# Editing a minibinder against a response regulatory domain

The starting design is a 64-residue minibinder that rests its strands, a helix and a loop against a response regulatory domain-containing protein from Pseudomonadota.

Target: MDGLRGRRVLIVEDEYLLAEDLRMTLERFGAEVLGPVPSVGEAMATVADNPELDGAVLDMNLRGNMVFPVADMLTARGVPFFFTTGSATSAIPERYVGVMRFEKPFDPDIVAVELGKCLALAMRL

Starting design: MRLFDVFLVIDGKEMFLARAPEEELKDYHGVQIDRPATIPTYFIFRDAETGKEIKVDSNGVILN

Folding the sequences together gives this model.
Amino acid sequence: MDGLRGRRVLIVEDEYLLAEDLRMTLERFGAEVLGPVPSVGEAMATVADNPELDGAVLDMNLRGNMVFPVADMLTARGVPFFFTTGSATSAIPERYVGVMRFEKPFDPDIVAVELGKCLALAMRL
Amino acid sequence: MRLFDVFLVIDGKEMFLARAPEEELKDYHGVQIDRPATIPTYFIFRDAETGKEIKVDSNGVILN
């Protein structure tokens, strides 16, 4: 839990109940949640408007649009992120094969714990 | 494989996003970024080999 306390985390997810479950879980771990936003376009706008963003959880397929442009923006800014994905996993650009992915259905607590570890390591660097 | 350097421009500020193969460009120019219409927002696709650029707004319209 110590890695998420006071951190600003973006959630990009178009499934309403999952988005709320993730938001409530990350908030319980102490994060400030941006969004959730349900589309690539809204996510890109949110990233552009929030230079203090610390991390993100990105649904790979948002209403048929792939999330990778959002991941590119985050990568350019050095912001760590994870993907969530449905059971029909799409091809992933080679630049993102090393990014942690959580297949639905997943336990949001595990996502929060892993993201907290990732953010804690990034802080020491 | 034909590679492009992809940039996002919002209100005159340019950000490099990725070097991506041609087949991935559709993931960028089909996206409607939630910004006021008065804020210029577009992508630049620069051919990594030739340096030729194409500017495309968030609605897929090619800009000159």

The binder's Leu8, Met15 and Leu17 gather around target Met73, while its Val31, Ile33 and Phe43 cover target Val40, Met44 and Ala45. Salt bridges reach the target's Asp49 and Arg95. Nothing here has been assayed: the structures and all effects on binding are model predictions.

Each round edits the template, meaning the best binder so far.

## Round 1: glutamate 24 to aspartate, aspartate 34 to proline

Binder Glu24 touches target Pro93 and pairs with Arg95, while binder Asp34 lies against target Glu42. What happens when both change?

The pair ranks far higher and becomes the template. Asp24 keeps the salt bridge, and Pro34 fits against target Gly41, Glu42 and Ala45, though a few contacts elsewhere disappear. Relief of like-charge repulsion may help, but neither edit is tested alone.

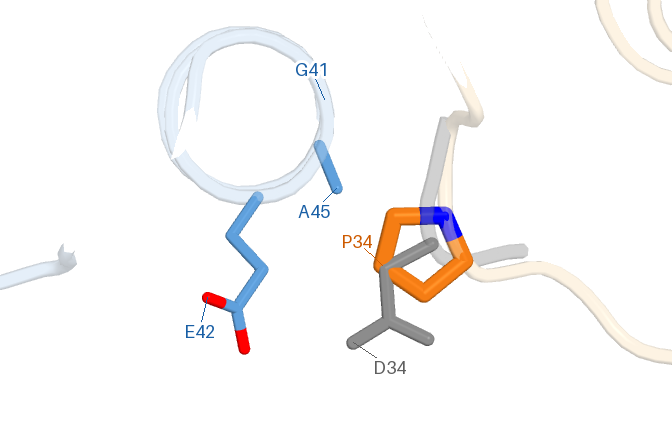
Aspartate 34 (gray) to proline (orange), with target Gly41, Glu42 and Ala45 (blue). Dashes in these pictures mark polar contacts in a single prediction; the text follows the consensus of the predictions, so the two can differ.

## Round 2: methionine 15 to glutamate

Binder Met15 leans on target Met73. How does an acid fare here?

It is computed to be favorable and is carried forward. Glu15 trades that contact for a salt bridge to target Arg77, suggesting that charge pairing is worth more here.

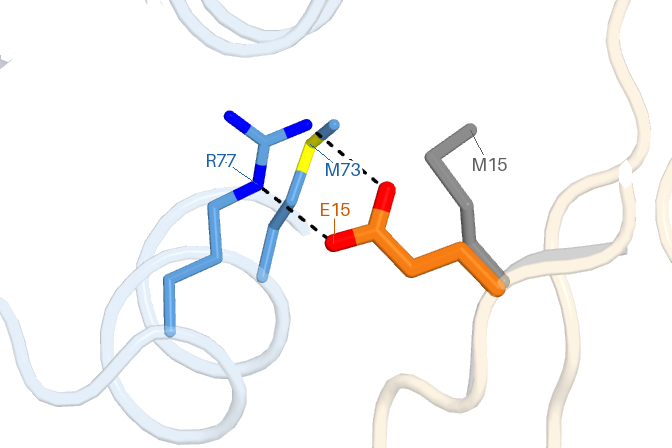
Methionine 15 to glutamate, with target Met73 and Arg77.

## Round 3: aspartate 24 to glutamate, proline 34 to aspartate

Binder Asp24 meets target Pro93 and Arg95, and binder Pro34 covers target Gly41, Glu42 and Ala45. What does restoring the original residues do?

The design ranks far lower, so the template stays. Glu24 keeps the same partners, while Asp34 again puts negative charge beside target Glu42, the likelier cause.

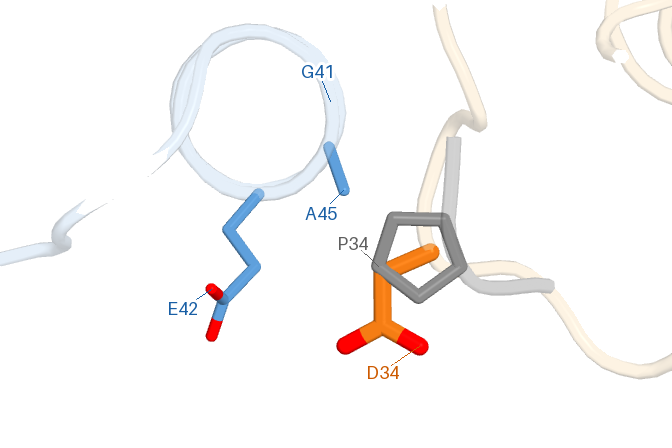
Proline 34 to aspartate, with target Gly41, Glu42 and Ala45.

## Round 4: aspartate 27 to tyrosine

Binder Asp27 rests on target Pro69. How does an aromatic ring compare?

The edit is computed to be strongly unfavorable and is dropped. The binder cannot be placed reliably, leaving no contacts to explain why.

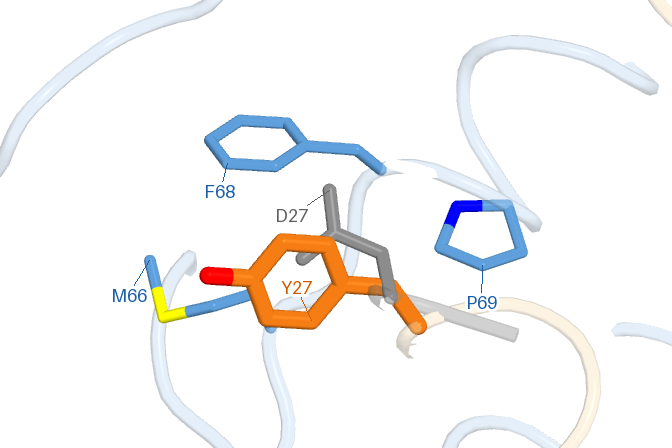
Aspartate 27 to tyrosine, overlaid on the template's pose, with target Met66, Phe68 and Pro69.

## Round 5: alanine 20 to tryptophan

Binder Ala20 only grazes target Arg95. What follows from a much larger side chain?

This version ranks far lower and is set aside. Trp20 reaches target Pro93 and Arg95 and hydrogen-bonds to Asp72, but the binder shifts and its Asp24 loses the salt bridge. The ring probably needs more room than the original pose allows.

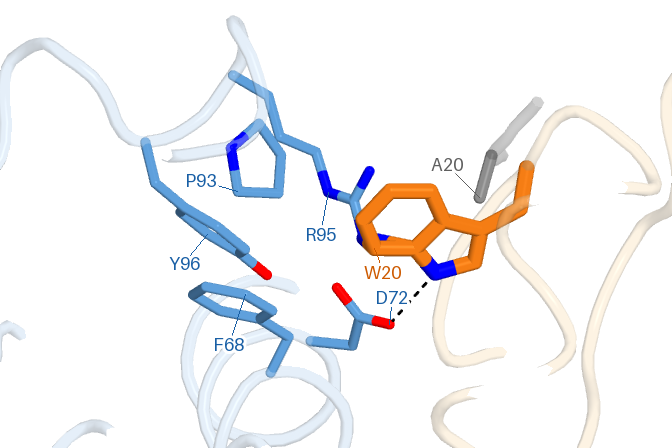
Alanine 20 to tryptophan, with target Asp72, Pro93 and Arg95.

## Round 6: phenylalanine 16 to tyrosine

Binder Phe16 just brushes target Ala76. Does an added hydroxyl matter?

The ranking is essentially unchanged, and Phe16 stays. Tyrosine makes the same faint contact, consistent with a peripheral position.

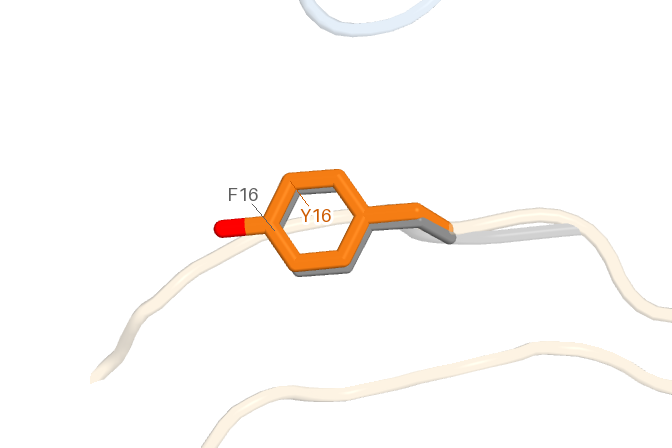
Phenylalanine 16 to tyrosine, with no target residue near enough to draw.

## Round 7: aspartate 27 to valine, isoleucine 33 to serine

Binder Asp27 touches target Pro69, and binder Ile33 covers target Met44 and Ala45. What if the first turns nonpolar and the second polar?

Together they are computed to be strongly unfavorable, and neither is kept. No dependable pose emerges. Losing isoleucine's hydrophobic cover is a plausible cause, though valine may contribute.

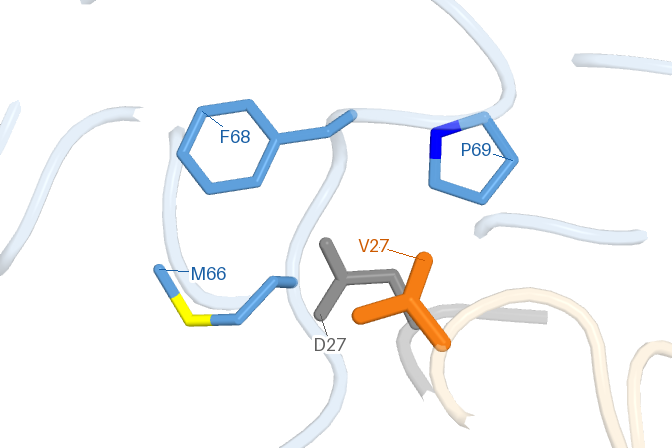
Aspartate 27 to valine, overlaid on the template's pose, with target Met66, Phe68 and Pro69.

## Round 8: glutamate 15 to tryptophan, phenylalanine 16 to valine

Binder Glu15 pairs with target Arg77, while binder Phe16 skims target Ala76. How do these replacements fare?

They rank far lower, leaving the template in place. Trp15 hardly reaches target Ala48, and Val16 remains peripheral. The missing salt bridge probably accounts for part of the drop.

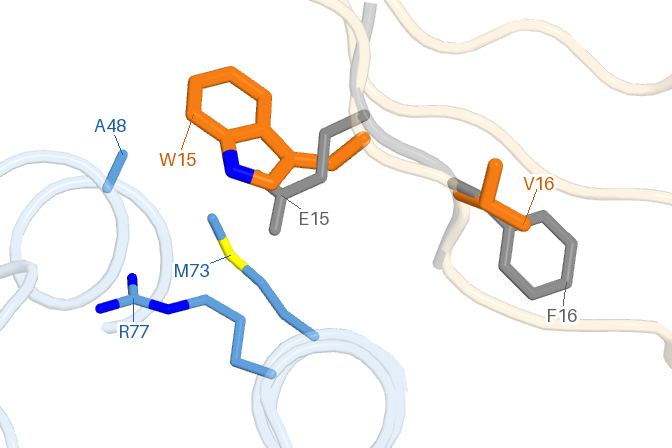
Glutamate 15 to tryptophan and phenylalanine 16 to valine, with target Ala48, Met73 and Arg77.

## Round 9: valine 31 to alanine, arginine 35 to isoleucine

Binder Val31 sits on target Val40, and binder Arg35 pairs with target Asp49. What comes of trimming one and neutralizing the other?

The combination is computed to be highly unfavorable and is discarded. Its pose is uncertain, perhaps because the loop gives up both a hydrophobic contact and a salt bridge.

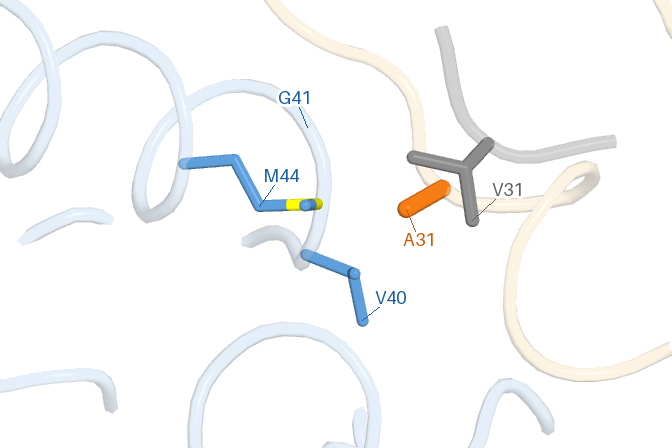
Valine 31 to alanine, overlaid on the template's pose, with target Val40, Gly41 and Met44.

## Round 10: phenylalanine 16 to tyrosine, arginine 35 to phenylalanine

With binder Phe16 grazing target Ala76 and binder Arg35 bridging to target Asp49, what do these aromatics change?

The variant ranks lower and is not kept. Tyr16 stays marginal, while Phe35 lies on target Ala45. Since tyrosine alone is neutral in round 6, the lost salt bridge is the likely cost.

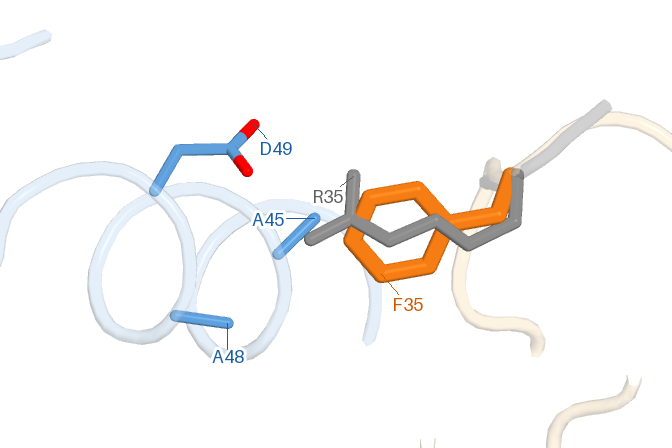
Arginine 35 to phenylalanine, with target Ala45, Ala48 and Asp49.

## Round 11: aspartate 27 to tyrosine, glutamine 32 to glutamate

Binder Asp27 contacts target Pro69, and binder Gln32 lightly touches target Gly41 and Glu42. How does tyrosine fare alongside a second edit?

This pair ranks higher and becomes the template. Tyr27 spreads across target Met66, Phe68 and Pro69, a nonpolar patch that plausibly suits a ring. Given round 4, however, the gain appears to depend on Glu32, whose contacts remain faint and do not explain it.

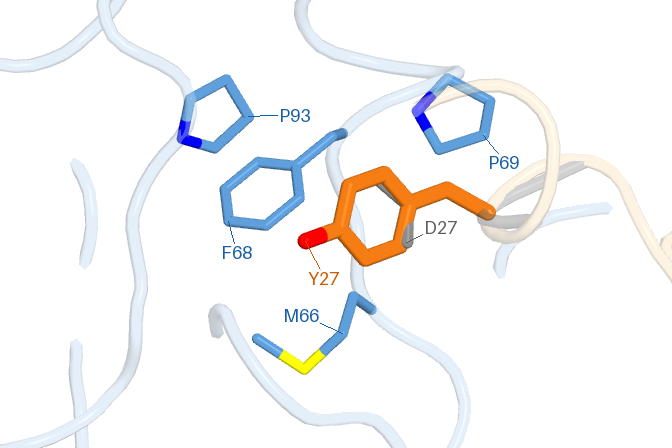
Aspartate 27 to tyrosine, with target Met66, Phe68, Pro69 and Pro93.

## Round 12: glutamate 15 to arginine, leucine 17 to proline

Binder Glu15 pairs with target Arg77, and binder Leu17 presses on target Met73. What do a charge reversal and a proline do?

They are computed to be strongly unfavorable, and the template holds. Arg15 touches target Ala48, Pro17 grazes target Ala76, and binder Leu8 leaves target Met73. Both edits may hurt, since the salt bridge is gone and proline tends to disrupt strands.

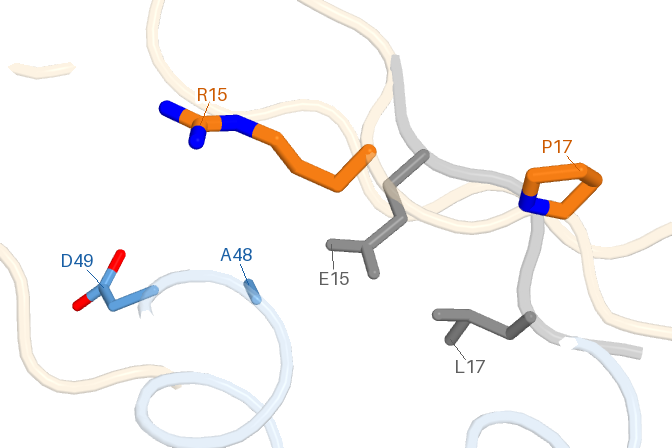
Leucine 17 to proline and glutamate 15 to arginine, with the template overlaid on the new pose beside target Ala48 and Asp49.

## Round 13: alanine 20 to glutamate, valine 31 to phenylalanine

Binder Ala20 skims target Arg95, and binder Val31 meets target Val40. What happens when both grow?

The result ranks far lower and is dropped. With no trustworthy pose, crowding at either site is only a guess.

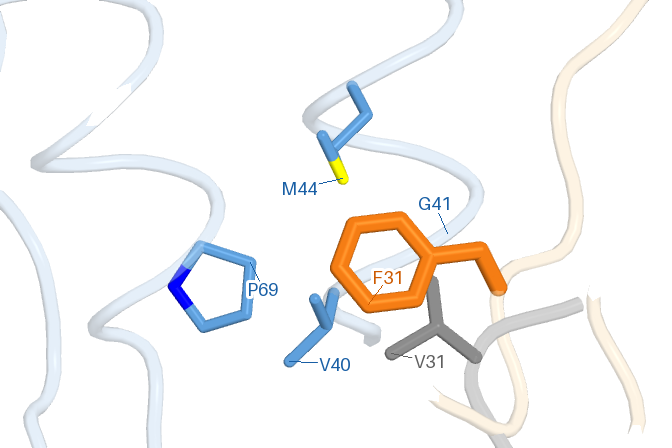
Valine 31 to phenylalanine, overlaid on the template's pose, with target Val40, Gly41, Met44 and Pro69.

## Round 14: valine 31 to glutamate, isoleucine 33 to leucine

Binder Val31 and Ile33 cover target Val40, Met44 and Ala45. How does this patch take a charge and different branching?

The change is computed to be highly unfavorable and is not adopted. Glu31 finds no stable partner, Leu33 only brushes target Met44, and binder Tyr27 slips off target Pro69. Despite new contacts elsewhere, the loop seems to need its close nonpolar fit.

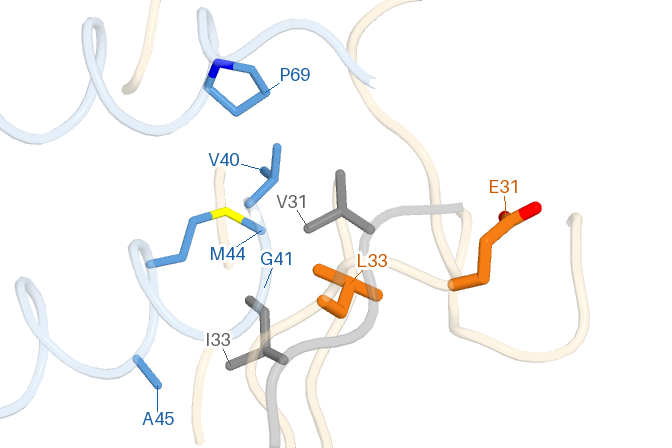
Isoleucine 33 to leucine and valine 31 to glutamate, with target Val40, Met44 and Ala45.

## Round 15: alanine 18 to leucine, tyrosine 27 to tryptophan

Binder Ala18 touches target Asp72, and binder Tyr27 covers target Met66, Phe68 and Pro69. Does extra bulk make a difference?

The design ranks about level with the template, which stays. Trp27 covers the same patch and Leu18 adds target Arg95, while binder Asp24 loses target Pro93. These changes may offset each other.

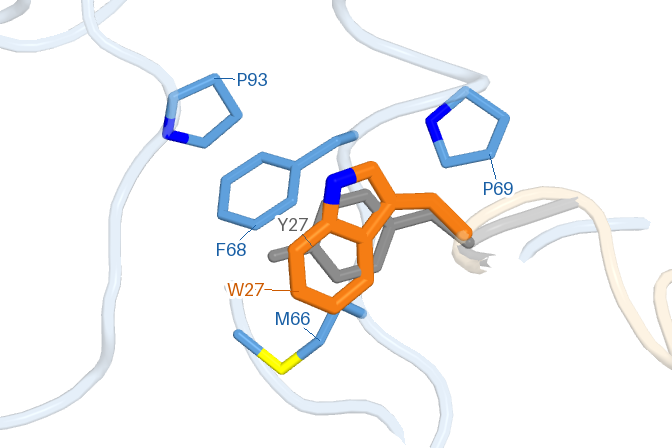
Tyrosine 27 to tryptophan, with target Met66, Phe68, Pro69 and Pro93.

## Round 16: leucine 17 to tyrosine

Binder Leu17 lies against target Met73. What does a ring do here?

It ranks far lower, and leucine stays. Tyr17 meets target Pro69 and hydrogen-bonds to Asp72, but the binder shifts, losing its Glu15 salt bridge and Leu8's contact with target Met73. Those losses likely outweigh the gains.

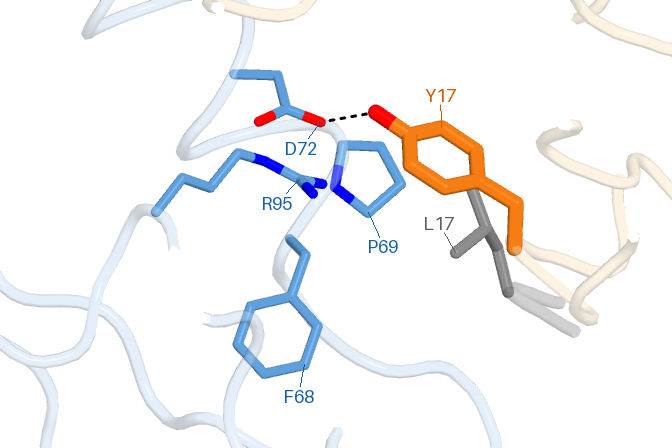
Leucine 17 to tyrosine, with the template overlaid on the new pose beside target Phe68, Pro69, Asp72 and Arg95.

## The final design

The best design is the template from round 11, carrying Glu15, Asp24, Tyr27, Glu32 and Pro34. It ranks far higher than the start, and its interface is predicted with confidence.

Final design: MRLFDVFLVIDGKEEFLARAPEEDLKYYHGVEIPRPATIPTYFIFRDAETGKEIKVDSNGVILN

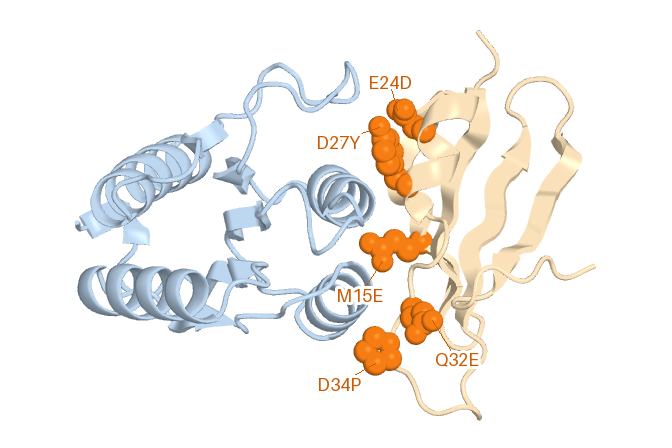
The final complex, with the target pale blue, the binder pale orange and side chains that differ from the start as orange spheres.

## What this target wants

The predictions favor a closely fitted nonpolar core: binder Leu8 and Leu17 on target Met73, and binder Val31, Ile33 and Phe43 over target Val40, Met44 and Ala45. Binder Tyr28, never edited, hydrogen-bonds to target Asp72. An aromatic at binder position 27 suits target Met66, Phe68 and Pro69, but is favored only in designs that also carry Glu32.

Around that core, they favor three salt bridges: binder Glu15, Asp24 and Arg35 with target Arg77, Arg95 and Asp49, respectively. Beside target Glu42, proline appears preferable to an acid at binder position 34.

They disfavor giving up those bridges, disturbing the branched side chains at binder positions 31 and 33, or placing large rings at 17 or 20, where new contacts come at the cost of established ones.